# Side-chain substitutions in a minibinder against an aldolase

The target is 2-dehydro-3-deoxyphosphogluconate aldolase/4-hydroxy-2-oxoglutarate aldolase.

Target sequence: MSETTQQIIERVGLIPVLRAKSVAQGRAVVDAMIAGGVTIVEVTMTVPGAIDLLKELRNEYSPKDLLLGSGTVTTGDQAQATIDAGAEFVVSPSLHPEVIHKTKSNKKISCPGALTPTEAITAWNAGADYVKIFPCSAVGGASYLKSLLAPFPQLKIIPTGGVTLQTAEGFIKAGARALGVGSDLVNLAAIDSGHPETITETARAYLKVIADARKS

Starting binder sequence: GEEEVIAMVKKMNLGQLTAYFFYVIGLIAASKPGSEENKMLEMILFHTEEEIERNMIQNEKEERQ

Folding the sequences together gives this model.
């Protein structure tokens, strides 16, 4: 019996947010993260050739080895295109009802963006499986998550924006279901300088910090 | 071009960057997918988000001091 997409997200807790300047650069980052134990990736629509990148990853890695999602999705057509290319979860930077509805009609995991309580609960009531809070560190980070979850404990939150190895534990202890991590892990400079092992080591560190935070 | 976008976002503070980010998201949603305008907007969004991340990481380091 295989895990569901939601079960994988909850078990792993780390969703790298892939931004890259090309498919080749994106592949190099993903390969380095997989070498560190990463099994989930969100490919953002800001990657030139993002659809092709999703297709390549789907063709190379079995679903058990790499759970694919799409990010920066702002229209229903975009959502459909990324799902057709292999995305199992769809992330928006803000609240886009047509993306939520398209994603859920395809029986995939919906992760709309929100920042305020009304936006978060509106996204939830529209069918969201998770609510991405971005830019979370700009509004108080882990403390903000606690404040949001107090009146709305039903929300399943993925904080994104300003997550670092140093803040990861605090987010998990504040109730985050998974962490959206950008440039602290997705280190384009490391690829460009020929040092992918930096990304690999950081990926291992994130997975360990998350696992440790959940035990204590 | 890209160099001008990078120079522009580096002059913004976090509040300006956050507002600009969501402004660009709105423009992308209204643009024709695959058009030159859409591609330019996605490039702008890329660099805006990179600068937001840089600002938030730097602020965390400064508050730990």
């Amino acid at each position: 019996m295989s895990e569901t997409t939601q079960q994988i997200i909850e078990r792993v807790g780390l969703i790298p947010v892939l931004r890259a300047k090309s498919v080749a650069q994106g592949r190099a980052v993903v390969d380095a993260m997989i070498a560190g134990g990463v099994t989930i990736v969100e490919v953002t629509m800001t990657v030139p050739g993002a659809i092709d990148l999703l297709k390549e990853l789907r063709n190379e890695y079995s679903p058990k080895d790499l759970l694919l999602g799409s990010g920066t999705v702002t229209t229903g057509d975009q959502a459909q295109a990324t799902i057709d290319a292999g995305a199992e979860f769809v992330v928006s930077p803000s609240l886009h009802p047509e993306v939520i509805h398209k994603t859920k009609s395809n029986k995939k995991i919906s992760c709309p963006g929100a920042l305020t309580p009304t936006e978060a609960i509106t996204a939830w009531n529209a069918g969201a499986d998770y609510v991405k809070i971005f830019p979370c560190s700009a509004v108080g980070g882990a403390s903000y998550l606690k404040s949001l979850l107090a009146p709305f404990p039903q929300l399943k939150i993925i904080p994104t924006g300003g997550v670092t190895l140093q803040t990861a534990e605090g987010f998990i202890k504040a109730g985050a279901r998974a962490l959206g991590v950008g440039s602290d892990l997705v280190n384009l400079a490391a690829i460009d300088s020929g040092h992918p092992e930096t990304i690999t080591e950081t990926a291992r560190a994130y997975l360990k910090v998350i696992a440790d935070a959940r035990k204590s | 071009g890209e160099e001008e976008v990078i120079a522009m976002v580096k002059k913004m503070n976090l509040g300006q960057l956050t507002a600009y980010f969501f402004y660009v998201i709105g423009l992308i949603a209204a643009s024709k997918p695959g058009s030159e305008e859409n591609k330019m907007l996605e490039m702008i969004l890329f660099h805006t988000e990179e600068e937001i991340e840089r600002n938030m990481i730097q602020n965390e380091k400064e508050e730990r001091q």

All structures and changes in binding described here are computational predictions, not laboratory measurements.

Trial 1. H47G replaces a histidine in the binder's third helix that only grazes target K21. The predicted effect is negative, and the starting design remains the parent sequence. The variant cannot be placed reliably on the target. Since histidine makes so little contact, the cause may be glycine's tendency to destabilize helices.

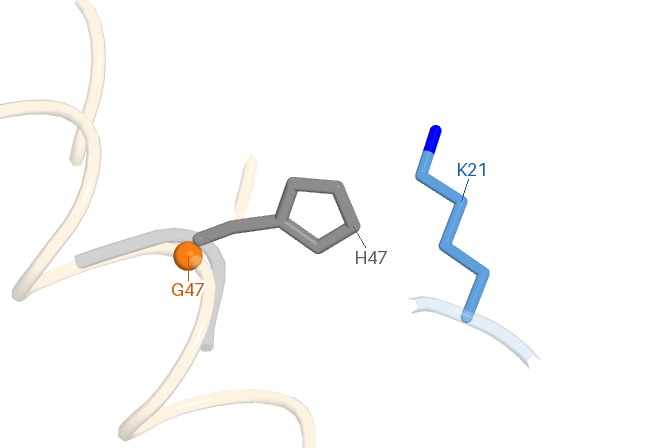
H47G beside target K21, with the old side chain gray, the new one orange and the target blue. Each close-up shows one of several predicted models, with close polar atoms joined by dashes; some don't hold up in repeat predictions, and the text doesn't count them.

Trial 2. H47Y puts tyrosine at the same position on the fringe of target K21. The variant scores about level with the parent sequence and is not kept. The ring rests against K21, while binder F22 loses contact with target F134, perhaps an even exchange.

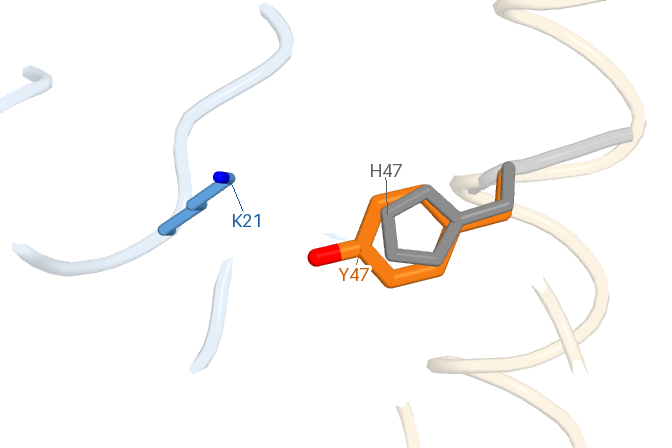
H47Y with target K21.

Trial 3. T18S/F21L shrinks two residues in the second helix: threonine touches target P135, and phenylalanine lies against target P93 and F134. The pair is inferior by the score and is dropped. No dependable bound arrangement emerges. Reduced nonpolar coverage is a plausible cause, though neither substitution is tested alone.

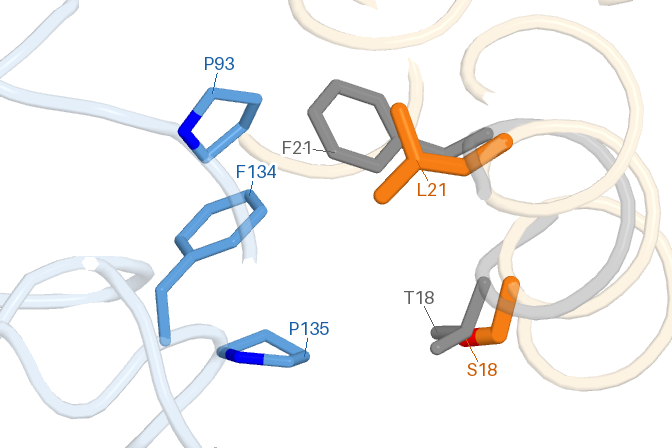
T18S/F21L with target P93, F134 and P135.

Trial 4. E42Y replaces a third-helix glutamate that scarcely reaches target M45, T46 and Q78. The predicted effect is strongly positive, and the variant becomes the parent sequence. Tyrosine lies against M45 and T46 and hydrogen-bonds to Q78, while binder I52 gains contact with target F134. The benefit may come from these contacts or from removing a charge beside a partly nonpolar surface.

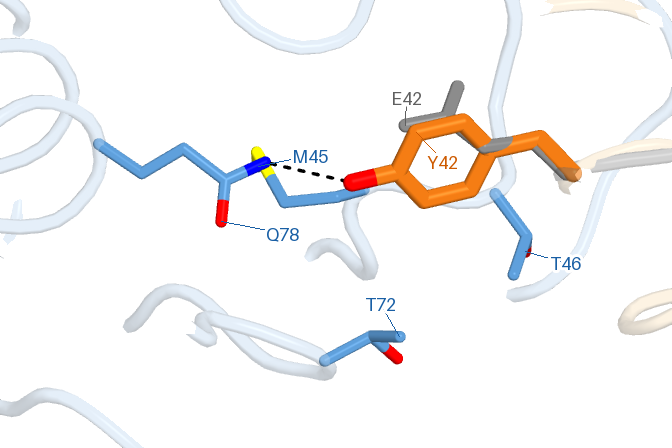
E42Y with target M45, T46, T72 and Q78.

Trial 5. I25S/Y42S/M56F changes the second-helix isoleucine on target P93, the new tyrosine, and a third-helix methionine spanning target P135, S137, A138, G161 and G162. The predicted effect is neutral, so the parent sequence stays. Binder S25 still meets P93, S42 only brushes target T46, and F56 keeps all of methionine's partners except P135. Tolerance of serine suggests that losing glutamate matters at position 42, although new contacts elsewhere could be compensating.

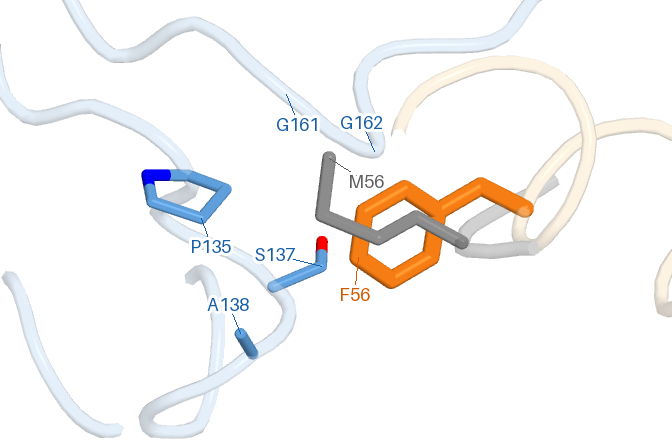
M56F with target P135, S137, A138, G161 and G162.

Trial 6. M56E alone introduces a charge where methionine covers those same target residues. The score hardly moves, and methionine is retained. Glutamate gives up target P135 and A138 but hydrogen-bonds to S137 and the G162 backbone. Polar bonding apparently makes up for the lost packing.

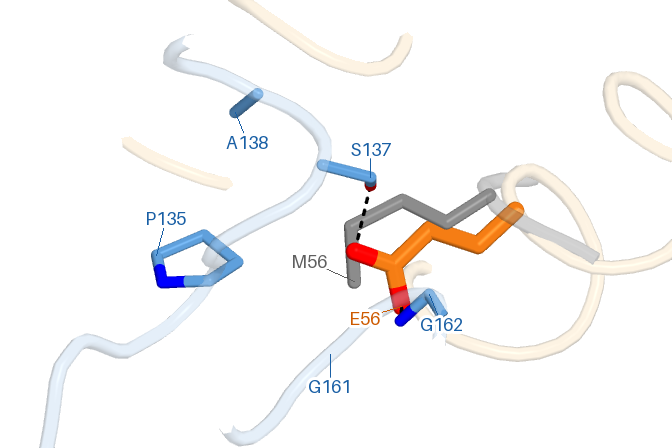
M56E with target P135, S137, A138, G161 and G162.

Trial 7. I25Q exchanges the isoleucine on target P93 for a longer, polar residue. It scores far below the parent sequence and is discarded. Glutamine keeps the P93 contact and adds a hydrogen bond to target S94, so the contacts do not explain the decline. Given the tolerance of serine in trial 5, length may matter more than polarity.

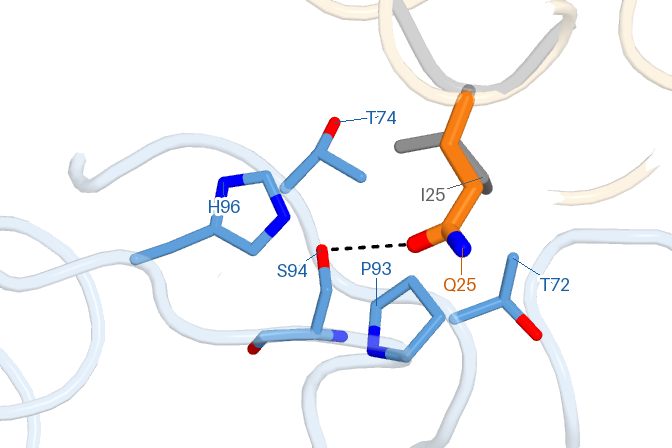
I25Q with target T72, T74, P93, S94 and H96.

Trial 8. E53D shortens a third-helix glutamate that forms a salt bridge with target R19, hydrogen-bonds to the G162 backbone and touches S183. The variant is superior by the score and is carried forward. Aspartate preserves the salt bridge and trades the G162 bond for bonds to the backbone and side chain of S183. The shorter reach probably seats the carboxylate better against this loop.

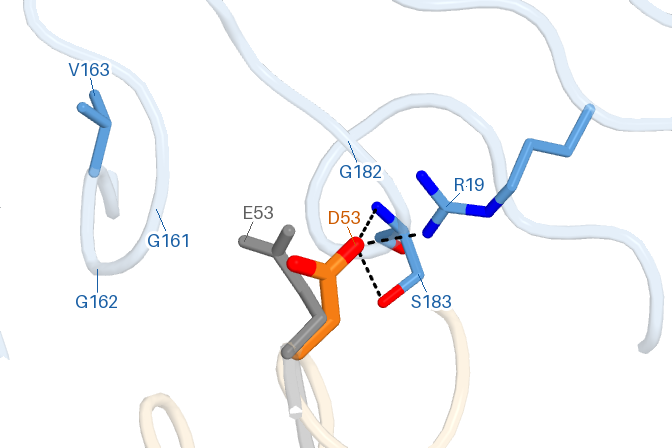
E53D with target R19, G162, G182 and S183.

Trial 9. E60Q removes the charge from a glutamate that meets target T167 late in the third helix. The predicted effect is negligible, and the parent sequence stands. Glutamine shifts to hydrogen-bond with target T164 and the G162 backbone. These bonds may do little more than replace bonds to water.

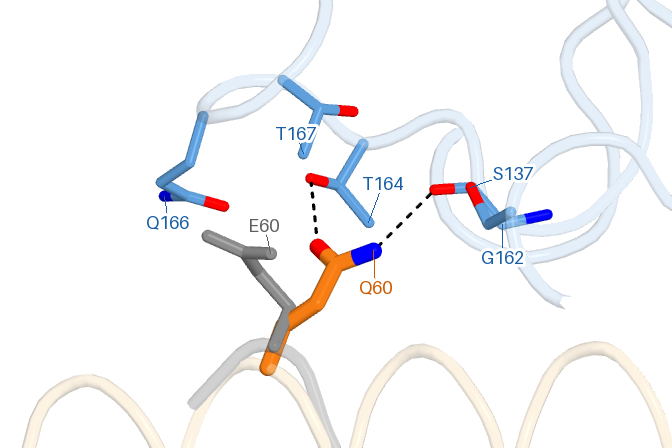
E60Q with target G162, T164 and T167.

Trial 10. E50M/D53E/K61E alters two acids paired with target R19, the second also bonded to S183, and a lysine with no lasting target contact. The predicted effect is strongly negative, and none is kept. Binder M50 hardly reaches R19, E53 touches only target G182, and E61 stays unengaged. Loss of the salt bridges and S183 bonds is the likely cause, but individual shares are unresolved.

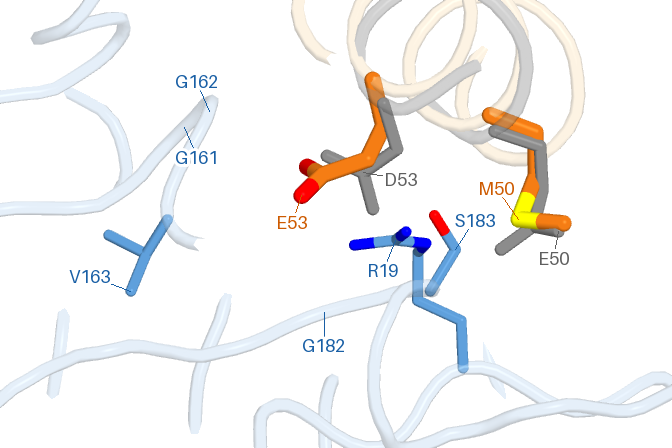
E50M/D53E with target R19, G182 and S183.

Trial 11. I25V/I28T trims two second-helix isoleucines, the first on target P93 and the second without a steady partner. This variant scores above the parent sequence and replaces it. Valine holds P93, and threonine lightly touches target T74. Binder Y42 gains hydrogen bonds to target T74 and the T72 backbone, suggesting that the smaller pair lets neighboring residues settle against this loop.

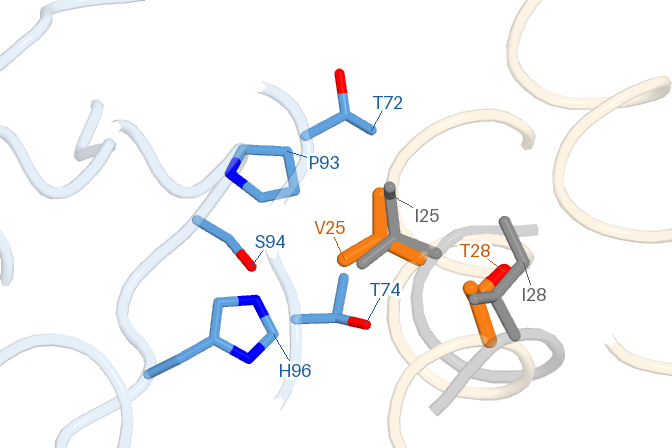
I25V/I28T with target T72, T74 and P93.

Trial 12. Y42L/I52M/E60Q replaces the tyrosine engaging target M45, T46, T72, T74 and Q78, the isoleucine on target F134, and the glutamate on target T167. The predicted effect is positive, and all three enter the parent sequence. Leucine retains only M45, methionine covers target F134 and P135, and glutamine bonds as in trial 9. Broader packing at position 52 may help, though it is not isolated. Tyrosine's hydrogen bonds appear dispensable here.

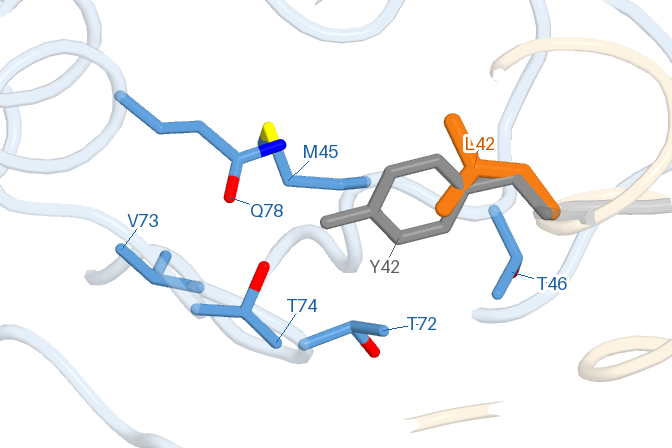
Y42L with target M45, T46, T72, T74 and Q78.

Trial 13. T28H/E49Y/R64N changes a threonine grazing target T74, a glutamate that pairs with target R19 and touches F134, and an arginine just reaching target Q166. The variant is far inferior by the score and is set aside. Histidine hydrogen-bonds to T74, asparagine finds no stable partner, and tyrosine contacts R19 and F134 without a salt bridge. The lost charge pair is a plausible cause, echoing trial 10, but the other substitutions may contribute.

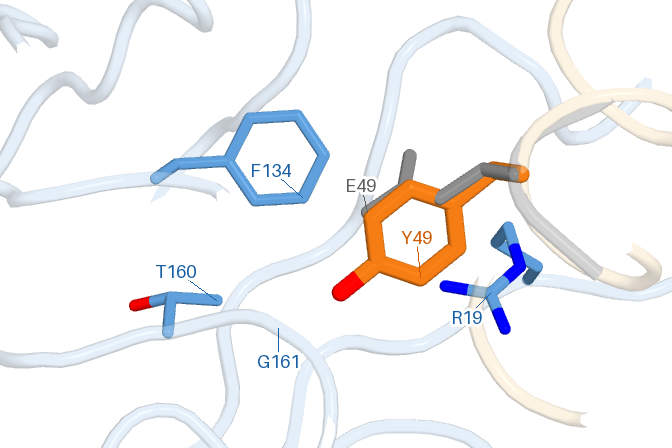
E49Y with target R19, F134, T160 and G161.

Trial 14. F21T/V25L/M56L alters the phenylalanine on target P93 and F134, the valine on P93, and the methionine lying between target P135 and G162. It scores far below the parent sequence, which is retained. Threonine loses P93, binder L25 keeps it, and L56 loses target P135 and G161. Binder T18 and F22 also shed contacts. Removing the ring and enlarging position 25 may together unseat the second helix, though no single substitution can be blamed.

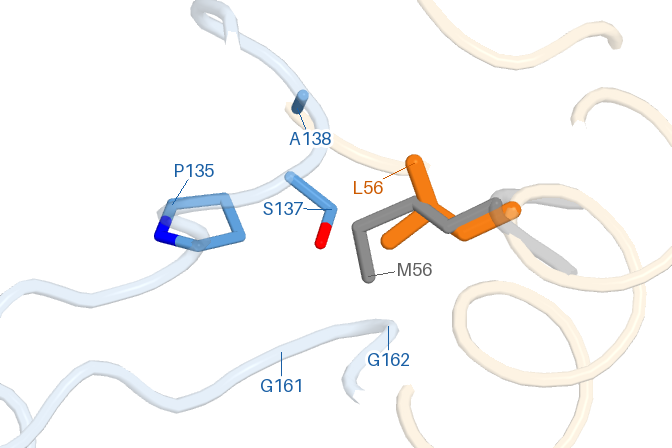
M56L with target P135, S137, A138, G161 and G162.

Trial 15. F22Y adds a hydroxyl to the second-helix ring lying against target S94, F134 and P135. The variant is about equivalent by the score and is not adopted. Tyrosine stays on S94 and swaps the remaining packing for a hydrogen bond to the F134 backbone, seemingly a balanced trade.

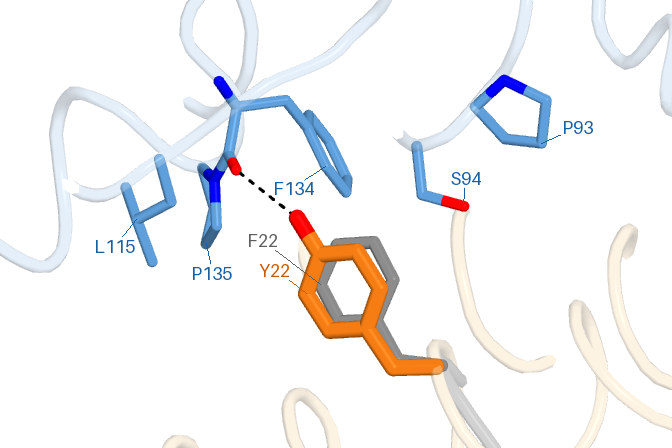
F22Y with target S94, F134 and P135.

The best design overall comes from trial 12 and carries I25V/I28T/E42L/I52M/E53D/E60Q. It scores far above the start, and its interface is predicted with confidence.

Final binder sequence: GEEEVIAMVKKMNLGQLTAYFFYVVGLTAASKPGSEENKMLLMILFHTEEEMDRNMIQNQKEERQ

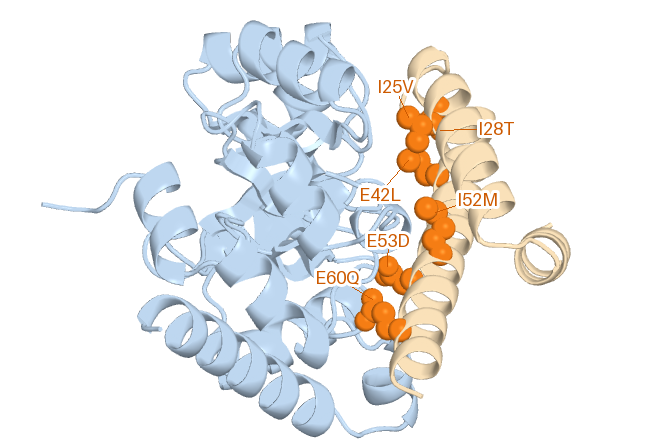
The final complex, with the target pale blue, the binder pale orange and side chains that differ from the start as orange spheres.

The predictions favor a binder that combines an acidic cluster with a nonpolar face. Binder E49, E50 and D53 pair with target R19, and the short aspartate also bonds to target S183. Binder T18, F21, F22, V25 and M52 cover the target patch formed by P93, F134 and P135, while binder F46, never varied, lies along target R19 to K21. Position 42, beside target M45, does best with an uncharged residue such as leucine or tyrosine. There is latitude at position 56 for glutamate, at 22 for either tested aromatic ring, and at 60 for acid or amide.

The predictions disfavor glycine at binder position 47 and glutamine at 25, where a compact side chain seems safer. On the less direct evidence of combined substitutions, they also argue against removing the ring at binder position 21 or giving up salt bridges to target R19. An added hydrogen bond does not by itself ensure better predicted binding.